# Mutating a minibinder against a DUF4424 protein

A lone tryptophan sits on a strand in the site studied here, part of a DUF4424 domain-containing protein from Xanthomonadaceae. The binder is a helical minibinder of 71 residues. All structures and binding effects are computed; nothing is measured.

Target sequence: MSASVPAPSSGANTHVHGQGAALDVRFAYDPDQQALRVDYKLRNVGTAALAVFDRGDRHAVASGRQKVGAIVPPAWRDQAGDVTLSHLALPLADPAPTAPVRSLALKLAPGVESSGRFAFAVPGLQAPRRLRWCLGVAAFADTDFDTPERVGALEIWRASYAVSERQQMLCTPWFDVARGAFEA

Starting binder: SESESGRPFTLEEMRAFAREHRDAILAHPDDQEGRQALFLSFPPRSEEREIAFQMYQYARRHGLELADFLE

The predicted pose of the binder on its target:
């Protein structure tokens, strides 16, 4: 026995390219706890600012469930053991809920990178077959964002619902749980 | 199948679960780390972890806190 479970030395890594964005992701999965840790770095490699949707929503902030600028737990979806984790700009539900939520975004200037991490306890009565993570990003346009707040070096903006239609999704390949590796 | 791996729990089941696990819900802050710590306090592949996740999803959709299930 040589490796510590809390920090496996052989964590799986992948790189995701998008329009103006480069994303490096590391998964560390613990099968005994059925828990995933994700570490990531997103770099703006374009010429326009990006909006990055890993910062939750205004409703959670207003109700005290989240601090402005916090990395939040992802949404998830399980399709026959294929679990997708997502951080994204939320659309307005149809029909609209009584207390609709507005996504918060990190504004990321050209040439700047943002690091983040989160843990995810995987639900389900069966072990997952595969895991992936998707991060929504969009070009920052002043007409689609309002209510800026600065938290340290972070610039956090409230997004319009329209952004959900134009965000690009930066998704890892599937991580095969049994192999402990990303699929090629 | 559904977007979740288990059967949907009813709101009454969620409230009963919250009452049964009141101390755990109240002991964890309702933020990123606290919510994950709560989920991890239940065994993997357990009904308890599954109910806790469904409560969280319900709360997110309806602008509620987990403590709101305690009425």
């Amino acid at each position: 026995m040589s490796a510590s479970v809390p920090a496996p030395s052989s964590g799986a890594n992948t790189h995701v390219h998008g329009q103006g964005a480069a994303l490096d992701v590391r998964f560390a999965y613990d099968p005994d706890q059925q828990a995933l840790r994700v570490d990531y770095k997103l770099r703006n490699v374009g010429t326009a600012a990006l909006a990055v949707f890993d910062r939750g929503d205004r409703h959670a902030v207003a109700s005290g469930r989240q601090k402005v600028g916090a990395i939040v737990p992802p949404a998830w979806r399980d399709q026959a053991g294929d679990v997708t984790l997502s951080h994204l700009a939320l659309p307005l539900a149809d029909p609209a809920p009584t207390a609709p939520v507005r996504s918060l975004a990190l504004k990321l200037a050209p040439g700047v990178e943002s690091s983040g991490r989160f843990a995810f306890a995987v639900p389900g009565l069966q072990a997952p077959r595969r895991l992936r993570w998707c991060l929504g990003v969009a070009a920052f346009a002043d007409t689609d964002f309002d209510t800026p707040e600065r938290v340290g070096a972070l610039e956090i903006w409230r997004a319009s619902y329209a952004v959900s239609e134009r965000q690009q999704m930066l998704c890892t390949p599937w991580f095969d749980v049994a192999r402990g590796a990303f699929e090629a | 199948s559904e977007s979740e791996s288990g059967r949907p729990f009813t709101l009454e089941e969620m409230r009963a679960f919250a009452r049964e696990h009141r101390d755990a819900i109240l002991a964890h802050p309702d933020d990123q780390e606290g919510r994950q710590a709560l989920f991890l306090s239940f065994p993997p592949r357990s009904e308890e972890r599954e109910i806790a996740f469904q409560m969280y999803q319900y709360a997110r959709r309806h602008g509620l806190e987990l403590a709101d299930f305690l009425e």

Each step mutates the running best, initially the starting binder. Residues are the binder's unless marked as the target's.

## R49F/G63E/E65Q

R49 in helix 3 hydrogen-bonds to the backbone of target Q33, Q34 and V122. Loop residue G63 grazes target H59 and R65, and E65 rests against that arginine. Does this variant gain or lose predicted affinity?

It loses heavily, has no reliable placement and is dropped. Phenylalanine cannot donate arginine's hydrogen bonds, a plausible but unisolated cause.

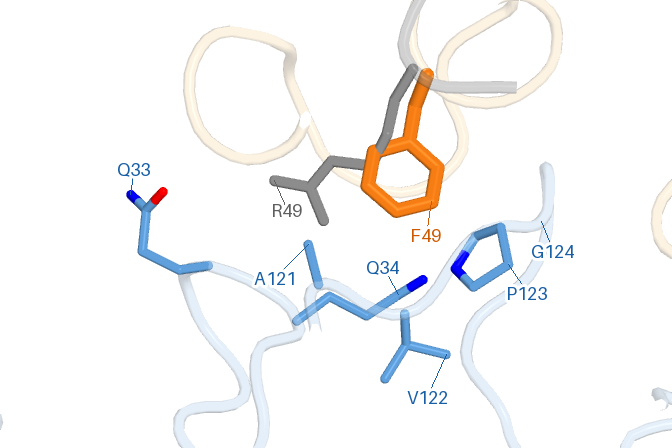
R49F overlaid on the earlier pose near target Q33, Q34 and V122, with the old side chain gray, the new orange and the target blue. Here and below, any dashes link polar atoms that lie close in one sampled model; a bond that most other predictions lack is treated as absent in the text.

## Y56F/L64W

Y56 in helix 3 brushes target P73, and loop residue L64 brushes target R65. Is modelled binding tighter, looser or the same?

Far looser, with no dependable pose, so the starting binder stays. Such faint contacts do not explain the loss.

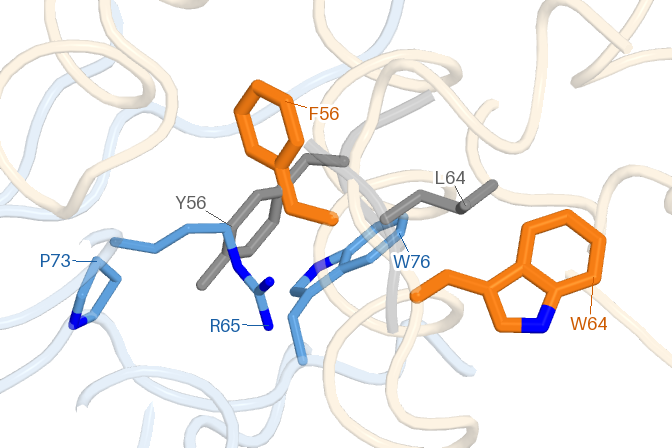
L64W and Y56F near target R65, P73 and W76.

## I25L/Q32D/Q57E

I25 in helix 1 makes no steady contact, Q32 in helix 2 lies against target V72 and P73, and Q57 in helix 3 meets target W76. Do these mutations hurt or help predicted binding?

They help greatly and become the running best. D32 touches target P73 and holds target R65 through a salt bridge and a backbone hydrogen bond. D31 also reaches that arginine, and Q36 reaches the proline. L25 and E57 lack steady contacts, so the charge pairing is the likeliest reason, though it is not tested alone.

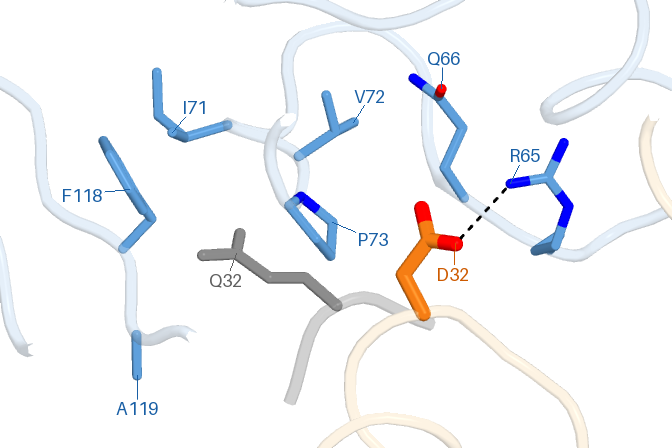
Q32D near target R65, V72 and P73.

## E4A/R60Q

E4 in the N-terminal loop shares a backbone hydrogen bond with target D78, while R60 in helix 3 leans on target R65. Is affinity predicted to rise or fall?

It rises, and both mutations are kept. A4 sits against target D78 and bonds to the backbone of target L125, Q60 only skims target R65, and E57 gains a hydrogen bond to target W76. Either mutation may relieve repulsion between like charges.

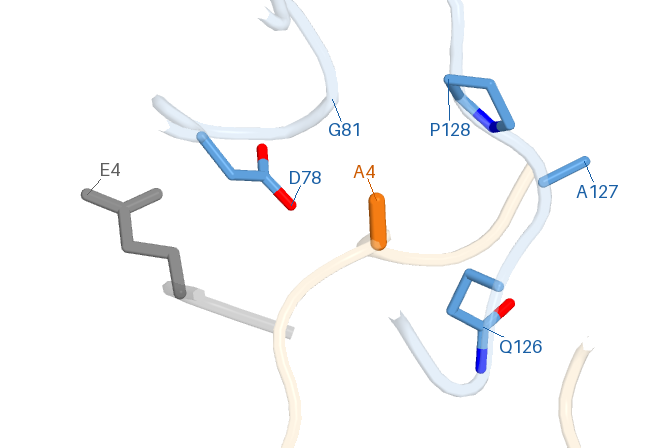
E4A near target D78 and Q126, with the old binder overlaid on the new pose.

## E2L/R35M/F53M

Loop residue E2 hydrogen-bonds to target Q126, R35 in helix 2 lies near target R65, and F53 in helix 3 covers target F120, A121 and P123. What is the computed verdict: tighter, looser or the same?

Looser, so the running best stands. M53 keeps those contacts and adds target W76, but L2 makes only glancing contacts, M35 has no steady partner, and D32 loses its salt bridge. That indirect loss may contribute.

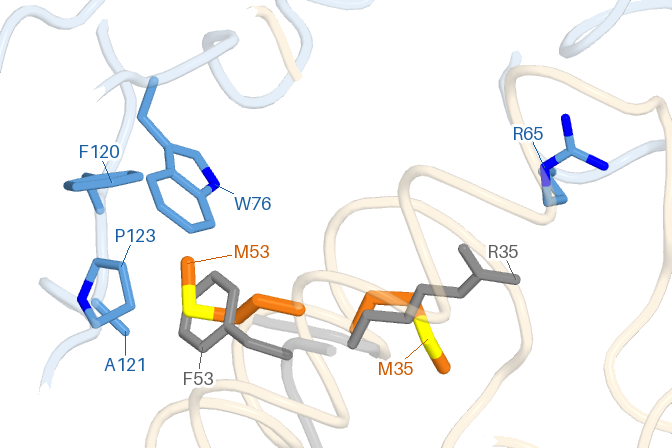
F53M and R35M near target R65, W76, F120 and P123.

## A27R/F39W/L40A

A27 in helix 1 has no steady contact. In helix 2, F39 grazes target A121 and L40 rests on it. Does the combination hurt or help modelled binding?

It helps, and all three carry forward. W39 lies against target F120 and A121 and hydrogen-bonds to the latter's backbone, while A40 barely reaches the target and R27 stays free. S5 gains a bond to target D78, and Q36 to the backbone of target A119. Tryptophan plausibly suits this strand by combining a broad ring with a hydrogen-bond donor, and the smaller A40 may leave it room.

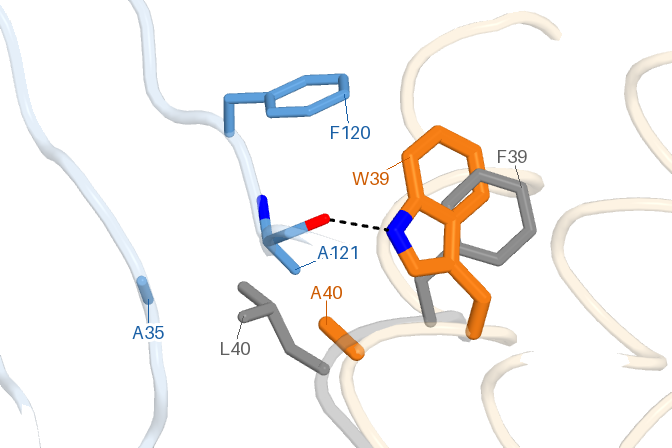
F39W and L40A near target F120 and A121.

## D32Q/A40L/Q60R

These mutations restore starting residues where D32 salt-bridges target R65, Q60 now hydrogen-bonds to it, and A40 skims target A121. Is predicted affinity gained or lost?

Much is lost, and the variant, lacking a credible pose, is discarded. Removing an acid and adding a positive charge probably suits target R65 poorly, and L40 might crowd W39.

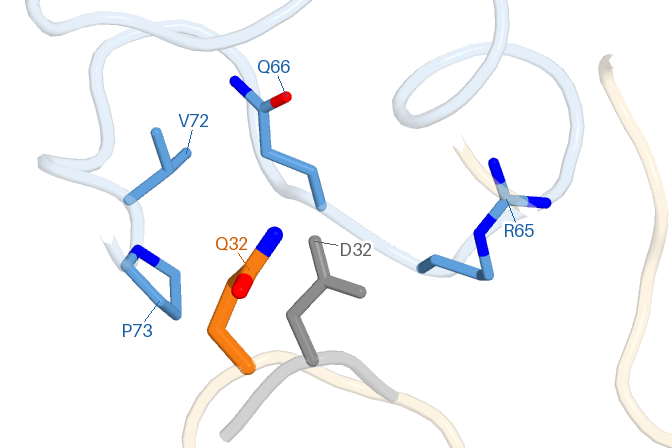
D32Q near target R65, V72 and P73.

## S3D/H28M/D32S

In the loops, S3 hydrogen-bonds to target D78 and H28 has no steady partner. D32 pairs with target R65. Should we expect tighter, looser or unchanged binding?

Looser in the prediction, so nothing is kept. S32 retains the backbone bond without the salt bridge, Q60 loses its bond to target R65, D3 only brushes target Q126, and M28 stays free. Both the lost pairing and an acid placed near target D78 could be costly.

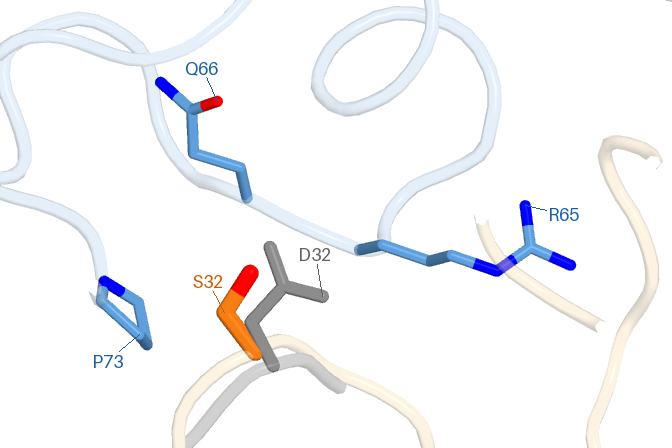
D32S near target R65, Q66 and P73.

## E2N/A4Y/R45L

E2 now just grazes target Q126, and A4's backbone bonds to target D78 and L125. Loop residue R45 hydrogen-bonds to target Q34 and lies along target L125 and Q126. Are the mutations predicted to hurt or help?

They hurt badly, leave no reliable pose and are rejected. Tyrosine may be too bulky here, and leucine cannot make arginine's side-chain hydrogen bonds.

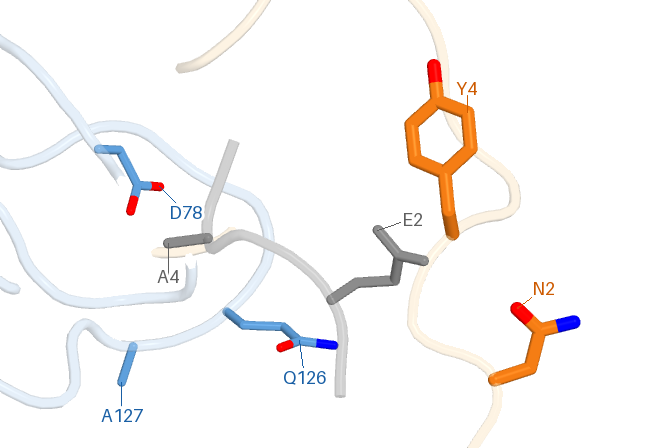
A4Y and E2N overlaid on the earlier pose near target D78, Q126 and A127.

## P44Y/F53L

Loop residue P44 nestles against target Q33 and Q34, and F53 against target W76, F120 and P123. Does computed affinity go up or down?

Sharply down, with no trustworthy placement, so the running best holds. Replacing the rigid proline may disturb the loop, while leucine may underfill the hydrophobic patch.

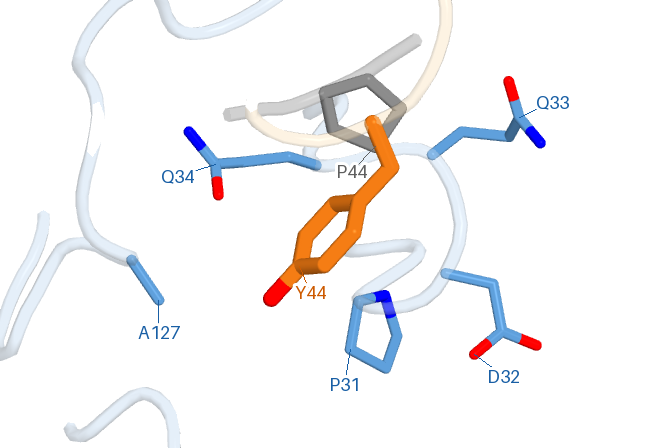
P44Y overlaid on the earlier pose near target Q33 and Q34.

## D32H/R49T

D32 pairs with target R65, and R49 bonds to the backbone of target Q33, Q34 and V122. Is predicted binding tighter, looser or the same?

Much looser, without a convincing pose, and both are dropped. Histidine lacks the negative charge and threonine lacks arginine's reach, so both polar anchors probably suffer.

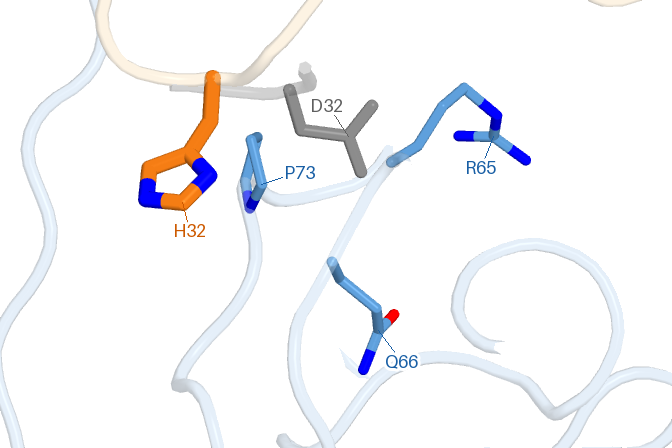
D32H overlaid on the earlier pose near target R65 and P73.

## E2Q/Q36W/R45T

E2 skims target Q126, and R45 engages target Q34, L125 and Q126. Q36 in helix 2 touches target F120 and bonds to the backbone of target A119 and A121. Does this hurt or help computed binding?

It hurts severely, yields no dependable complex and is set aside. Tryptophan may not fit where glutamine meets the strand, and threonine is probably too short to replace R45.

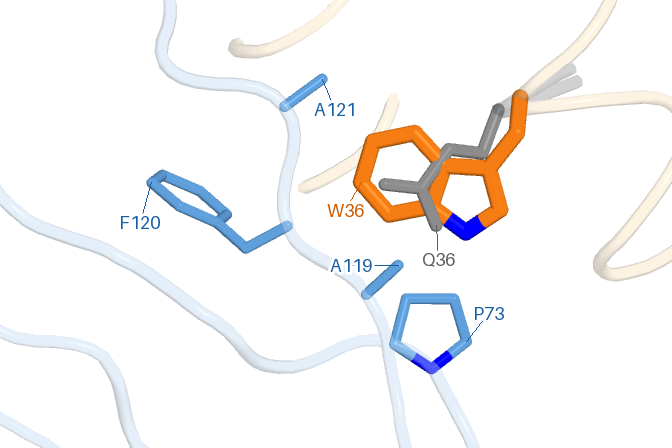
Q36W near target A119, F120 and A121.

## R19A/F53L

R19 in helix 1 has no steady target contact, whereas F53 spans target W76, F120 and P123. Does the variant gain or lose modelled affinity?

It loses a great deal and is not kept. L53 touches only target P123, and S5, Q36 and Q60 shed hydrogen bonds. Since A19 also makes no steady contact, the missing aromatic ring is the likelier cause, though an effect on the fold remains possible.

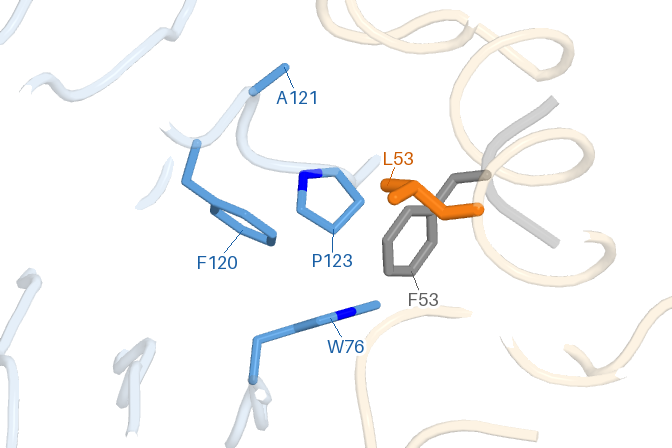
F53L near target W76, F120 and P123.

## A4E/R35L

A4's backbone bonds to target D78 and L125, while R35 sits near the like charge of target R65. What is the predicted verdict: tighter, looser or the same?

Far looser, leaving the running best unchanged. E4 brings its charge close to target D78, L35 has no steady contact, and the bonds from S5 to target D78 and Q36 to target A119 disappear. Repulsion may contribute, or R35 may help position helix 2.

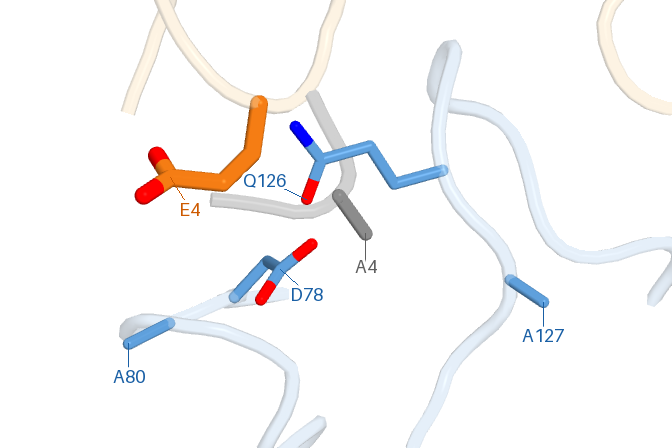
A4E near target D78, Q126 and A127.

## S5L/D32Q/F53A

Loop residue S5 hydrogen-bonds to target D78, D32 pairs with target R65, and F53 covers the hydrophobic patch. Is the change expected to hurt or help?

It hurts predicted binding greatly and is discarded. L5 trades target D78 for Q126, Q32 keeps the backbone bond but no salt bridge, and A53 misses target F120. Any of these losses could matter.

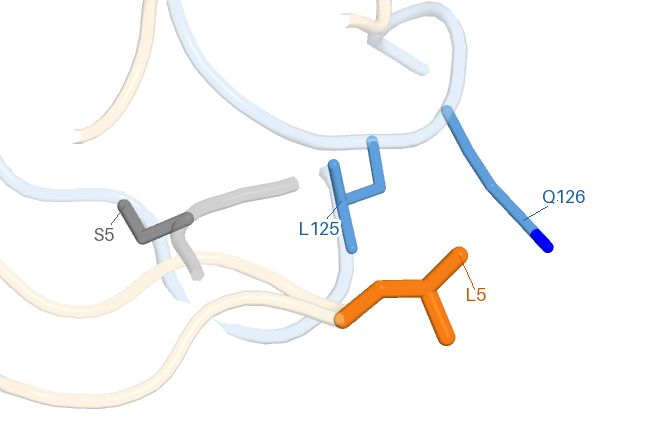
S5L near target L125 and Q126, with the old binder overlaid on the new pose.

## E2P/Q36D/F53I

E2 brushes target Q126, Q36 bonds to target A119 and A121, and F53 meets target W76, F120 and P123. Is computed affinity gained or lost?

Lost by a wide margin, so none carries forward. P2 has no steady contact, D36 loses the strand bonds, I53 retains only target P123, and D32's salt bridge breaks. Aspartate's short side chain, which lacks a donor, and isoleucine's smaller surface are plausible causes.

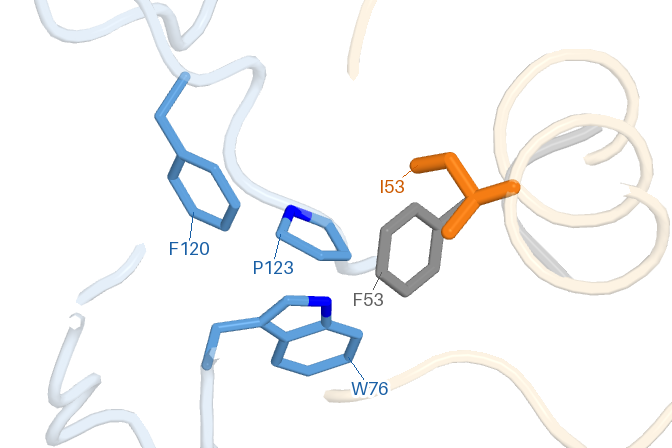
F53I near target W76, F120 and P123.

## A4E/D31N

A4 bonds through its backbone to target D78 and L125, and loop residue D31 rests on target R65. Is modelled binding tighter, looser or the same?

About the same, and the running best stays. N31 keeps its contact, while E4 only grazes target D78 and S5 loses a bond to it. Unless N31 compensates, E4 seems tolerable, which points to R35L in the A4E/R35L loss and perhaps R60Q in the E4A/R60Q gain.

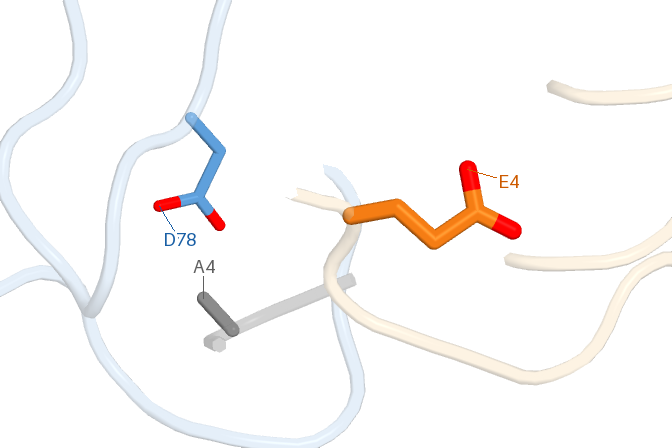
A4E near target D78, with the old binder overlaid on the new pose.

## What this target wants

The overall best design carries E4A/I25L/A27R/Q32D/F39W/L40A/Q57E/R60Q. It has a confidently modelled interface and is predicted to bind far better than the start.

Final binder: SESASGRPFTLEEMRAFAREHRDALLRHPDDDEGRQALWASFPPRSEEREIAFQMYEYAQRHGLELADFLE

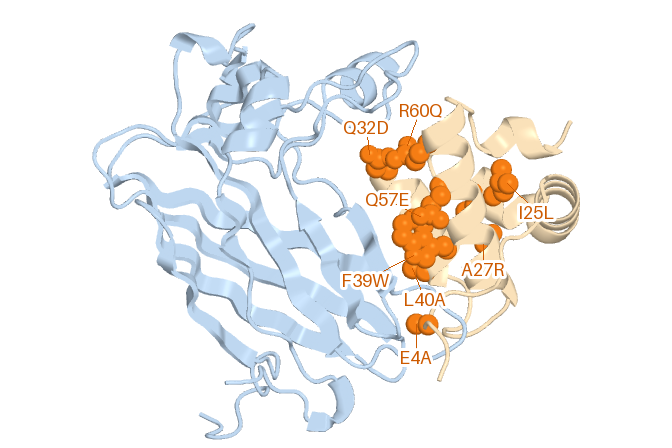
The final complex, with the target pale blue, the binder pale orange and mutated side chains as orange spheres.

Although the mutations come in groups, the predictions favor a consistent pattern. Target R65 is best met by aspartate at binder position 32 and a neutral glutamine at 60. The hydrophobic surface around target W76, F120 and P123 favors aromatic rings, supplied by W39 and F53, with a small residue at 40. Long hydrogen-bond donors at 36 and 49 reach the target's backbone, P44 and R45 engage target Q34, and serines at 3 and 5 meet target D78.

The predictions disfavor variants that remove the acid at 32, put an aliphatic residue at 53, or replace Q36, R45 or R49. They also favor keeping R35 over a hydrophobic replacement, even though it sits beside a like charge.